# Mutational analysis of a nanobody designed against a putative pterin-4-alpha-carbinolamine dehydratase

The target is a bacterial protein annotated as a putative pterin-4-alpha-carbinolamine dehydratase, and the sequence used may represent one domain of it.

Target sequence: MSPLSFQELESELKQLNGWTIENGKLHRAYQFPSFVEAFGFMSSLALVSEALGHHPEWFNVYNRVTIDLTTHDAGGITSKDIEWARKANQLEQFP

The binder is a nanobody (VHH), with three variable loops, CDR1 to CDR3, on a conserved framework.

Starting binder sequence: EVQLVESGGGLVQAGGSLRLSCVASGIDVEKNYIAWYRQPPGNERDWVATIHGSRTEYADSVKGRFTVSRDNAKNTLYLQMNSLEPEDTATYYCWDLNNQIWGQGTLVTVSS

The site on the target comprises helical residues F6, Q7, L9, E10 and L13, strand residues T20 to E22, and loop residues P3 to S5, N23, G24, G75 and G76. Numbering is sequential along each chain and follows no antibody scheme.

All structures and effects on binding are computed, and none has been tested experimentally. In each round a script mutates the binder, and the variant is compared with the incumbent, the best design so far. The first incumbent is the starting binder, which cannot be placed reliably on the target.

## 1. N32->S and T50->E

N32->S shortens a polar side chain in CDR1, and T50->E adds a negative charge to CDR2. Neither original residue has an assignable target contact.

The predicted binding of this variant is weaker than that of the incumbent. Its position on the target also stays uncertain, so contacts offer no explanation. The starting binder is retained.

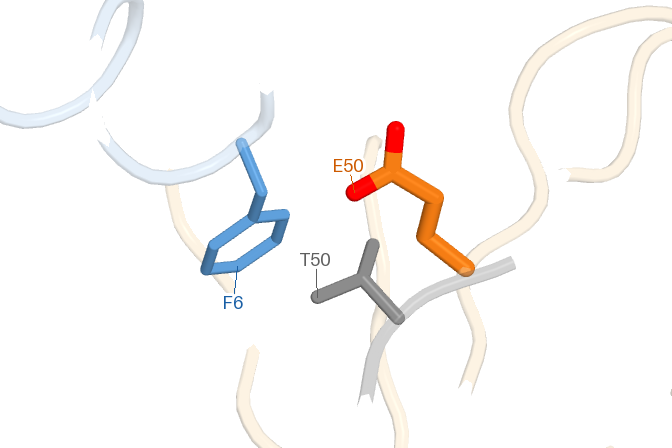
Binder mutation T50->E near target F6, with the old side chain in gray, the new one in orange and target residues in blue. Dashes in these pictures mark polar contacts in a single prediction; some don't hold up in repeat predictions, and the text doesn't count them.

## 2. N32->L and L97->F

N32->L makes the same CDR1 position hydrophobic, while L97->F introduces an aromatic ring in CDR3. The partners of both original residues are unknown.

The pair is predicted to reduce affinity and is discarded. The added nonpolar surface yields no well-defined complex, and the two effects cannot be separated.

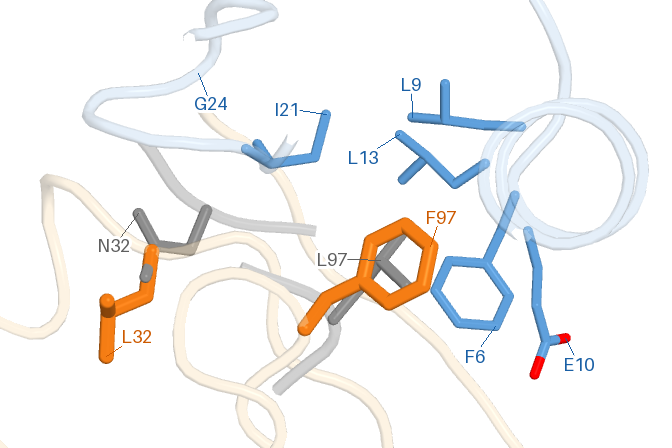
Binder mutations L97->F and N32->L, with target F6, L9, E10, L13, I21 and G24.

## 3. Y33->F and N98->H

Y33->F removes a hydroxyl in CDR1, and N98->H exchanges a CDR3 amide for an imidazole. Neither starting residue can be matched to a target partner.

With the incumbent as reference, the mutant is computed to be worse. Its orientation remains unresolved, leaving the cause open, and neither mutation is kept.

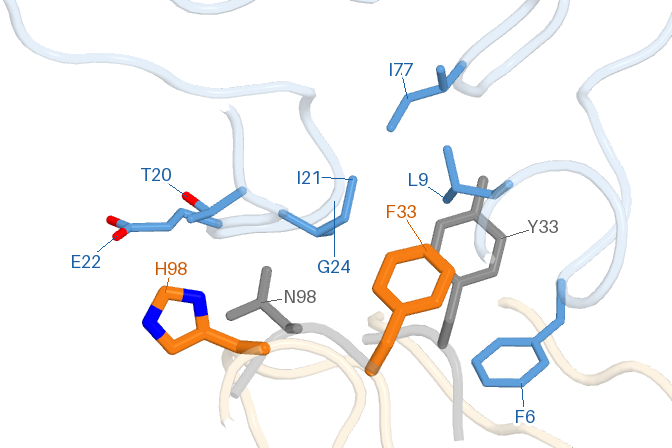
Binder mutations Y33->F and N98->H, with target F6, L9, T20, I21 and E22 among the residues drawn.

## 4. T50->D and L97->H

T50->D places a short acid in CDR2, and L97->H places a polar ring in CDR3. The original contacts are again undefined.

Modeled binding falls relative to the incumbent, which stays. No dependable binding mode emerges. Both acids tried at binder position 50 belong to poorer variants, which may indicate that negative charge is unsuitable there, although each has a companion mutation.

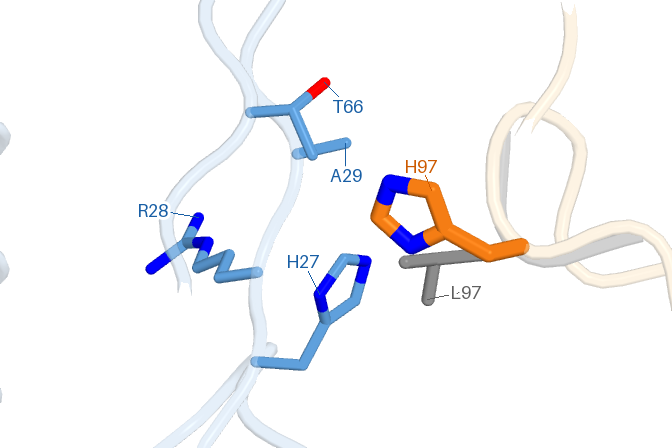
Binder mutation L97->H, with target H27, R28, A29 and T66.

## 5. K31->H and N98->W

K31->H removes most of a positive charge from CDR1, and N98->W adds a large indole to CDR3. Neither original side chain has an established partner.

This variant is expected to bind more weakly than the incumbent and is dropped. The complex is too uncertain to show whether charge or bulk is responsible.

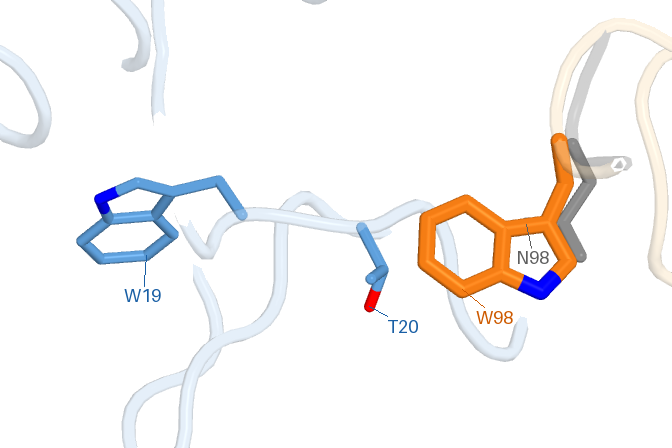
Binder mutation N98->W, with target W19 and T20.

## 6. Y33->W and E57->K

Y33->W enlarges a CDR1 aromatic, and E57->K reverses a charge in CDR2. What the original residues touch cannot be determined.

The predicted effect is a loss of affinity. The variant has no settled placement from which to infer a reason, and the starting binder remains the incumbent.

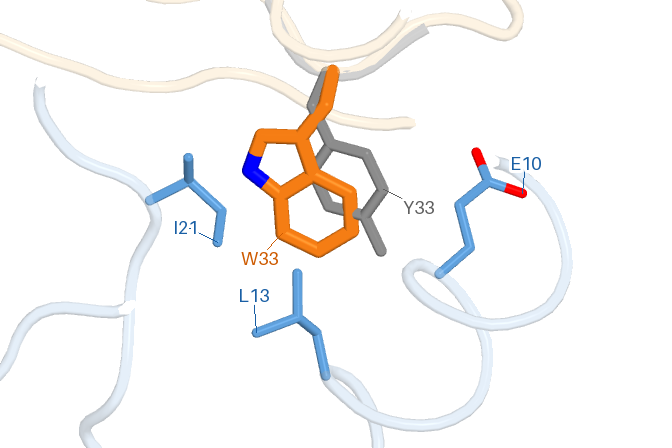
Binder mutation Y33->W, with target E10, L13 and I21.

## 7. T50->V and L97->V

T50->V replaces a CDR2 hydroxyl with a methyl group, and L97->V shortens a CDR3 side chain. Neither original residue has defined contacts.

The mutant is computed to be better than the incumbent and replaces it. A credible complex now appears, in which both valines rest against target F6. Compact hydrophobic side chains plausibly make room for this ring while shielding it from water. That would fit the earlier results with acids at position 50 and rings at position 97, but the credit belongs to the pair.

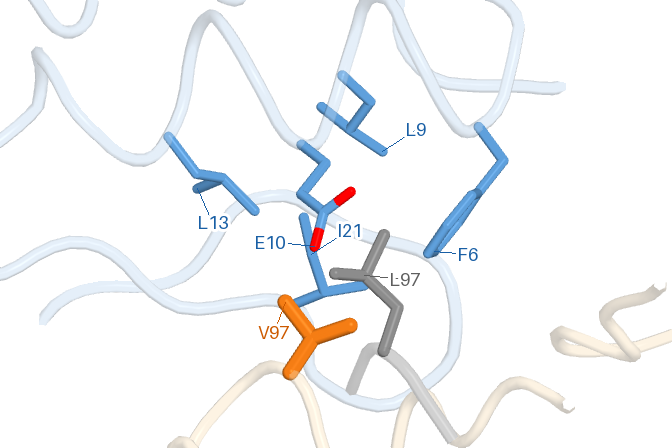
Binder mutation L97->V, with target F6, L9, E10, L13 and I21.

## 8. K31->R and Y33->A

K31->R keeps the charge of a CDR1 residue that lies against target N23 and shares a backbone-to-backbone hydrogen bond with it. Y33->A removes a ring that contacts target F6, L9 and I21.

Predicted binding drops sharply, and the incumbent stands. The variant no longer has a well-defined place on the target. Lost hydrophobic contact may contribute in this background, but the round does not distinguish the two mutations.

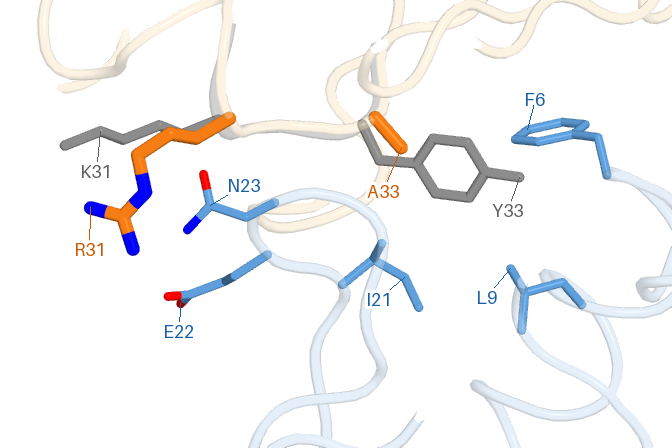
Binder mutations Y33->A and K31->R, with target F6, L9, I21, E22 and N23.

## 9. K31->R and N32->W

K31->R again alters the residue paired with target N23. N32->W enlarges its CDR1 neighbor, which has no persistent target contact.

Binding is predicted to be stronger than that of the incumbent, and both mutations are carried forward. Binder R31 preserves the interactions with target N23 and adds a salt bridge to target E22. Binder W32 also lies against that glutamate, and binder Y33 gains contact with target L13. Complementary charge and added packing at the end of the target strand probably secure CDR1.

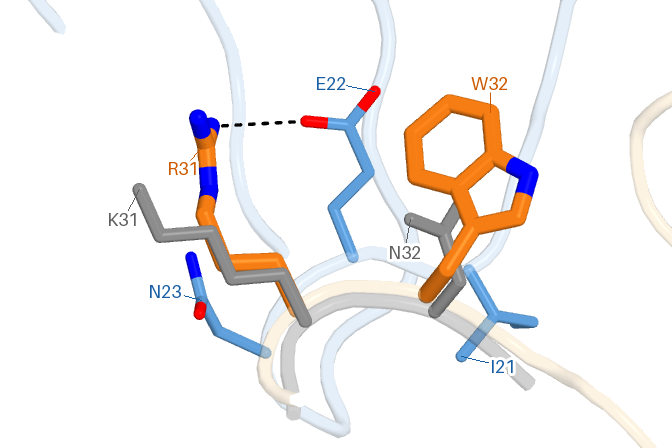
Binder mutations K31->R and N32->W, with target I21, E22 and N23.

## 10. E57->D and N98->T

E57->D shortens a CDR2 acid that touches target S5 and F6 and hydrogen-bonds to the F6 backbone. N98->T alters a CDR3 residue that touches target T20 and hydrogen-bonds to the backbone of target I21.

The pair is predicted to reduce affinity greatly and is rejected. The binding mode becomes uncertain. Both replacements remain polar but have less reach, so either may fall short of its backbone partner.

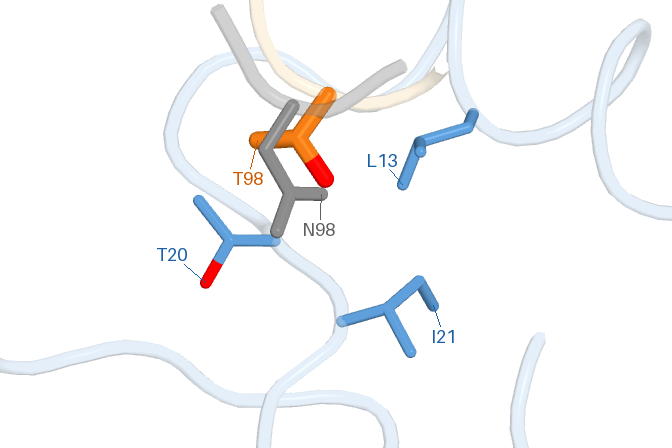
Binder mutation N98->T, with target L13, T20 and I21.

## 11. Y33->A

Y33->A is made alone, in a binder that now carries R31 and W32. The tyrosine contacts target F6, L9, L13 and I21.

The computed comparison favors the mutant, which becomes the incumbent. Binder A33 touches only target I21, binder H52 gains contact with the same residue, and framework Y37 of the binder loses contact with target F6. Removing the ring may let the loops settle differently, although the contacts do not clearly explain the gain.

This design differs from the round 8 variant only in having W32 instead of N32. The tryptophan therefore appears to support a CDR1 that carries R31 and A33.

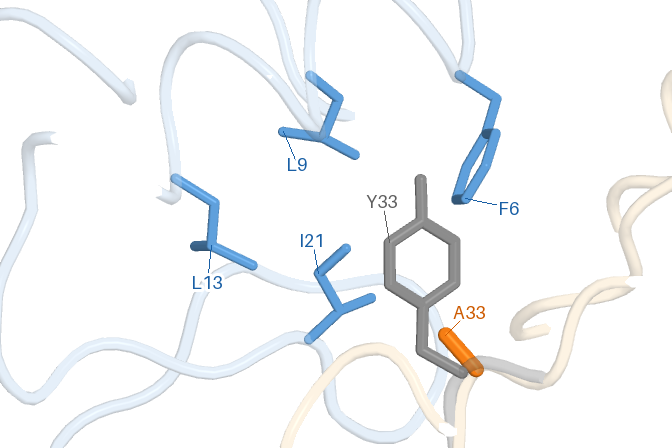
Binder mutation Y33->A, with target F6, L9, L13 and I21.

## 12. R31->Y and N98->L

R31->Y replaces the residue that forms the salt bridge to target E22 and pairs with the backbone of target N23. N98->L replaces the amide that touches target T20 and I21 and bonds to the I21 backbone.

Modeled binding is far below that of the incumbent, which is retained. The variant cannot be positioned with confidence. Tyrosine lacks the positive charge and the leucine side chain cannot hydrogen-bond, so two polar anchors are probably lost together.

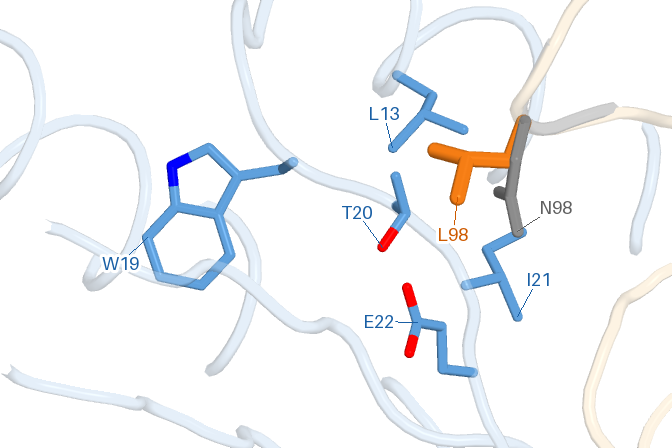
Binder mutation N98->L, with target L13, W19, T20, I21 and E22.

## 13. R31->P and A33->S

R31->P puts proline at the CDR1 position that engages target E22 and N23. A33->S adds a hydroxyl to the methyl group touching target I21.

The variant is expected to bind much more weakly than the incumbent and is set aside. No reliable complex is obtained. Proline has neither a charge nor a backbone NH and may distort the pairing with target N23, while serine brings polarity to a hydrophobic contact. Either could account for the loss.

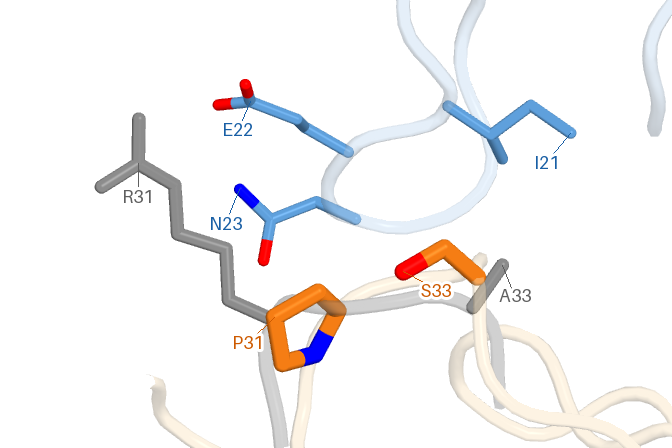
Binder mutations R31->P and A33->S, with target I21, E22 and N23.

## 14. S54->K and T56->I

S54->K adds a positive charge to CDR2, and T56->I adds hydrophobic bulk nearby. Neither original residue touches the target consistently.

The predicted effect is a large loss of affinity, so the incumbent is unchanged. The binder's orientation becomes ill defined. Direct contacts do not explain this, though a change in loop shape is possible.

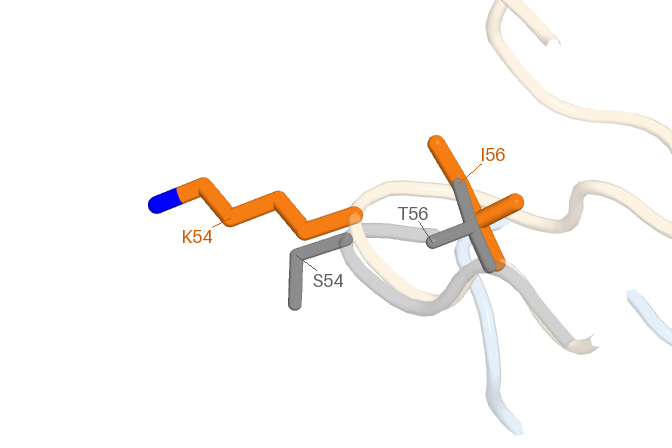
Binder mutations S54->K and T56->I, with no target residue close enough to be drawn.

## 15. G53->H and N98->Y

G53->H adds a side chain where CDR2 only grazes target N23 and G24. N98->Y puts a ring in place of the amide that touches target T20 and bonds to the backbone of target I21.

The mutant is computed to be far worse than the incumbent and is discarded. Its placement is unresolved. Histidine may crowd the target loop, and tyrosine is unlikely to reproduce the hydrogen-bond geometry of asparagine.

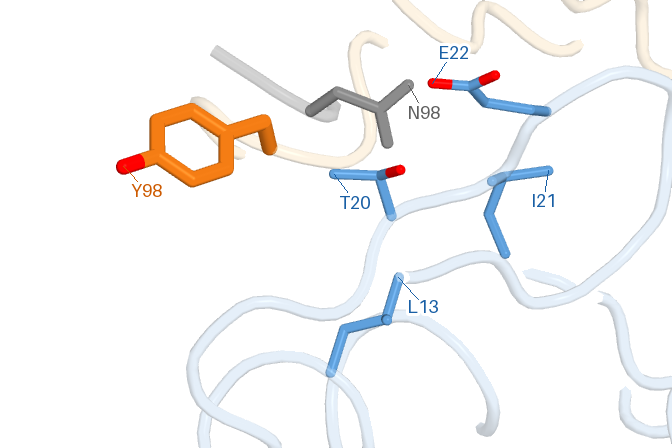
Binder mutation N98->Y, with target L13, T20, I21 and E22.

## 16. H52->L and G53->P

H52->L replaces a CDR2 ring that rests on target I21. G53->P stiffens the adjacent position, which lightly brushes target N23 and G24.

Predicted binding declines, and the incumbent stays. Binder P53 now sits against target N23 and G24, and binder R55 gains a hydrogen bond to the backbone of target L4, but binder L52 makes no lasting contact. The gains at the edge of the site may not offset the lost hydrophobic packing or the constraint on the loop.

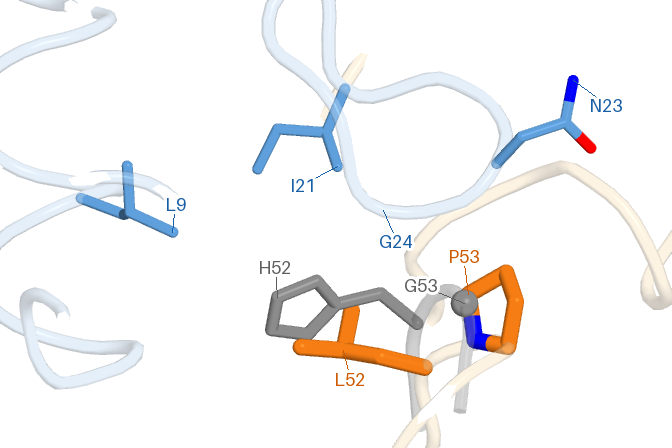
Binder mutations G53->P and H52->L, with target L9, I21, N23 and G24.

## 17. V50->I and E57->W

V50->I enlarges a side chain that touches target F6. E57->W replaces the acid that contacts target S5 and F6 and bonds to the F6 backbone.

The variant's predicted binding is much weaker than that of the incumbent, and it is not kept. A defined binding mode is lost. Tryptophan cannot accept a hydrogen bond as a carboxylate does, and either larger residue may crowd target F6.

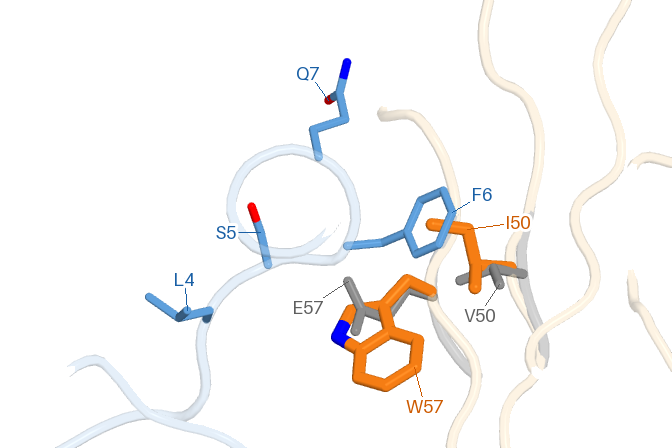
Binder mutations E57->W and V50->I, with target L4, S5, F6 and Q7.

## 18. W32->Y and H52->M

W32->Y reduces the size of the CDR1 aromatic lying against target E22. H52->M substitutes a flexible, nonpolar chain for the CDR2 ring touching target I21.

The pair is predicted to enhance affinity greatly and is adopted. Binder M52 reaches target F6 and L9, while binder Y32 only skims target I21 and E22. Binder R31 loses its packing against target N23, as does binder E57 against target F6, but both keep their hydrogen bonds. Unbranched methionine may fit the hydrophobic helix face in a way that branched leucine does not, although neither is tested alone.

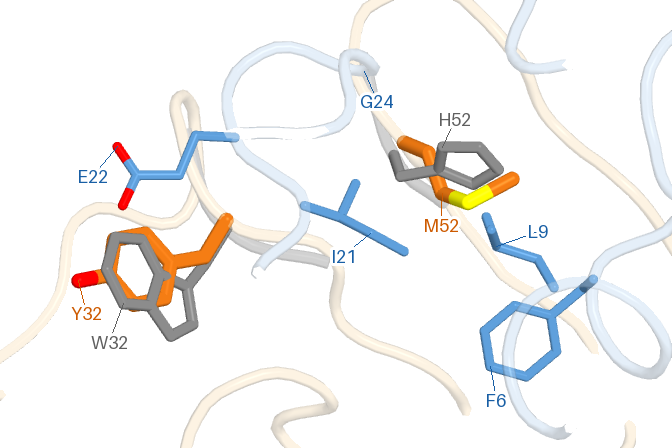
Binder mutations H52->M and W32->Y, with target F6, L9, I21, E22 and G24.

## Resulting design and requirements of the target

The best design is the round 18 variant, which carries K31->R, N32->Y, Y33->A, T50->V, H52->M and L97->V. Its predicted binding is far better than that of the starting binder, and its interface is modeled with moderate confidence.

Final binder sequence: EVQLVESGGGLVQAGGSLRLSCVASGIDVERYAIAWYRQPPGNERDWVAVIMGSRTEYADSVKGRFTVSRDNAKNTLYLQMNSLEPEDTATYYCWDVNNQIWGQGTLVTVSS

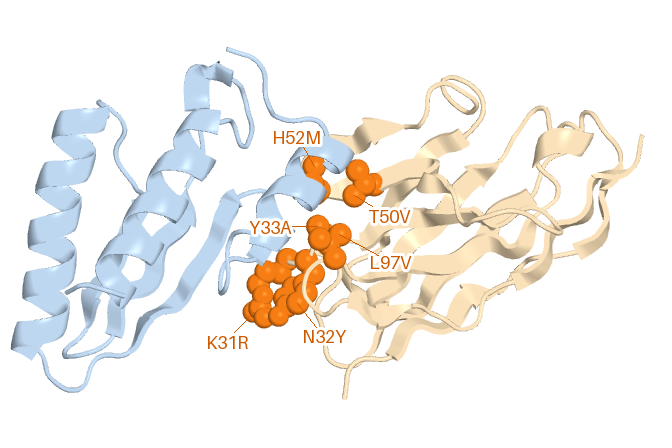
The whole final complex, with the target in pale blue, the binder in pale orange and side chains that differ from the start as orange spheres.

The predictions favor a close-fitting hydrophobic enclosure for target F6, formed by binder A35, W47, V50, M52 and V97. Compact valines suit positions 50 and 97, and a flexible methionine at 52 extends the contact to target L9. Alanine at binder position 33 meets target I21 and is favored when position 32 is aromatic.

Polar contacts surround this core. Arginine at binder position 31 complements target E22 and pairs with the backbone of target N23. Binder N98 and E57 hydrogen-bond to the backbones of target I21 and F6, respectively, and appear to need both their polarity and their length. Binder Y37 and W95 hydrogen-bond to target E10 and binder R55 touches target P3, but these positions are never varied.

Most mutations are made in pairs, so the cautions are provisional. On the binder, the predictions disfavor acids at 50, rings at 97, loss of positive charge at 31, replacement of E57 or N98, and larger side chains at 53, 54 and 56.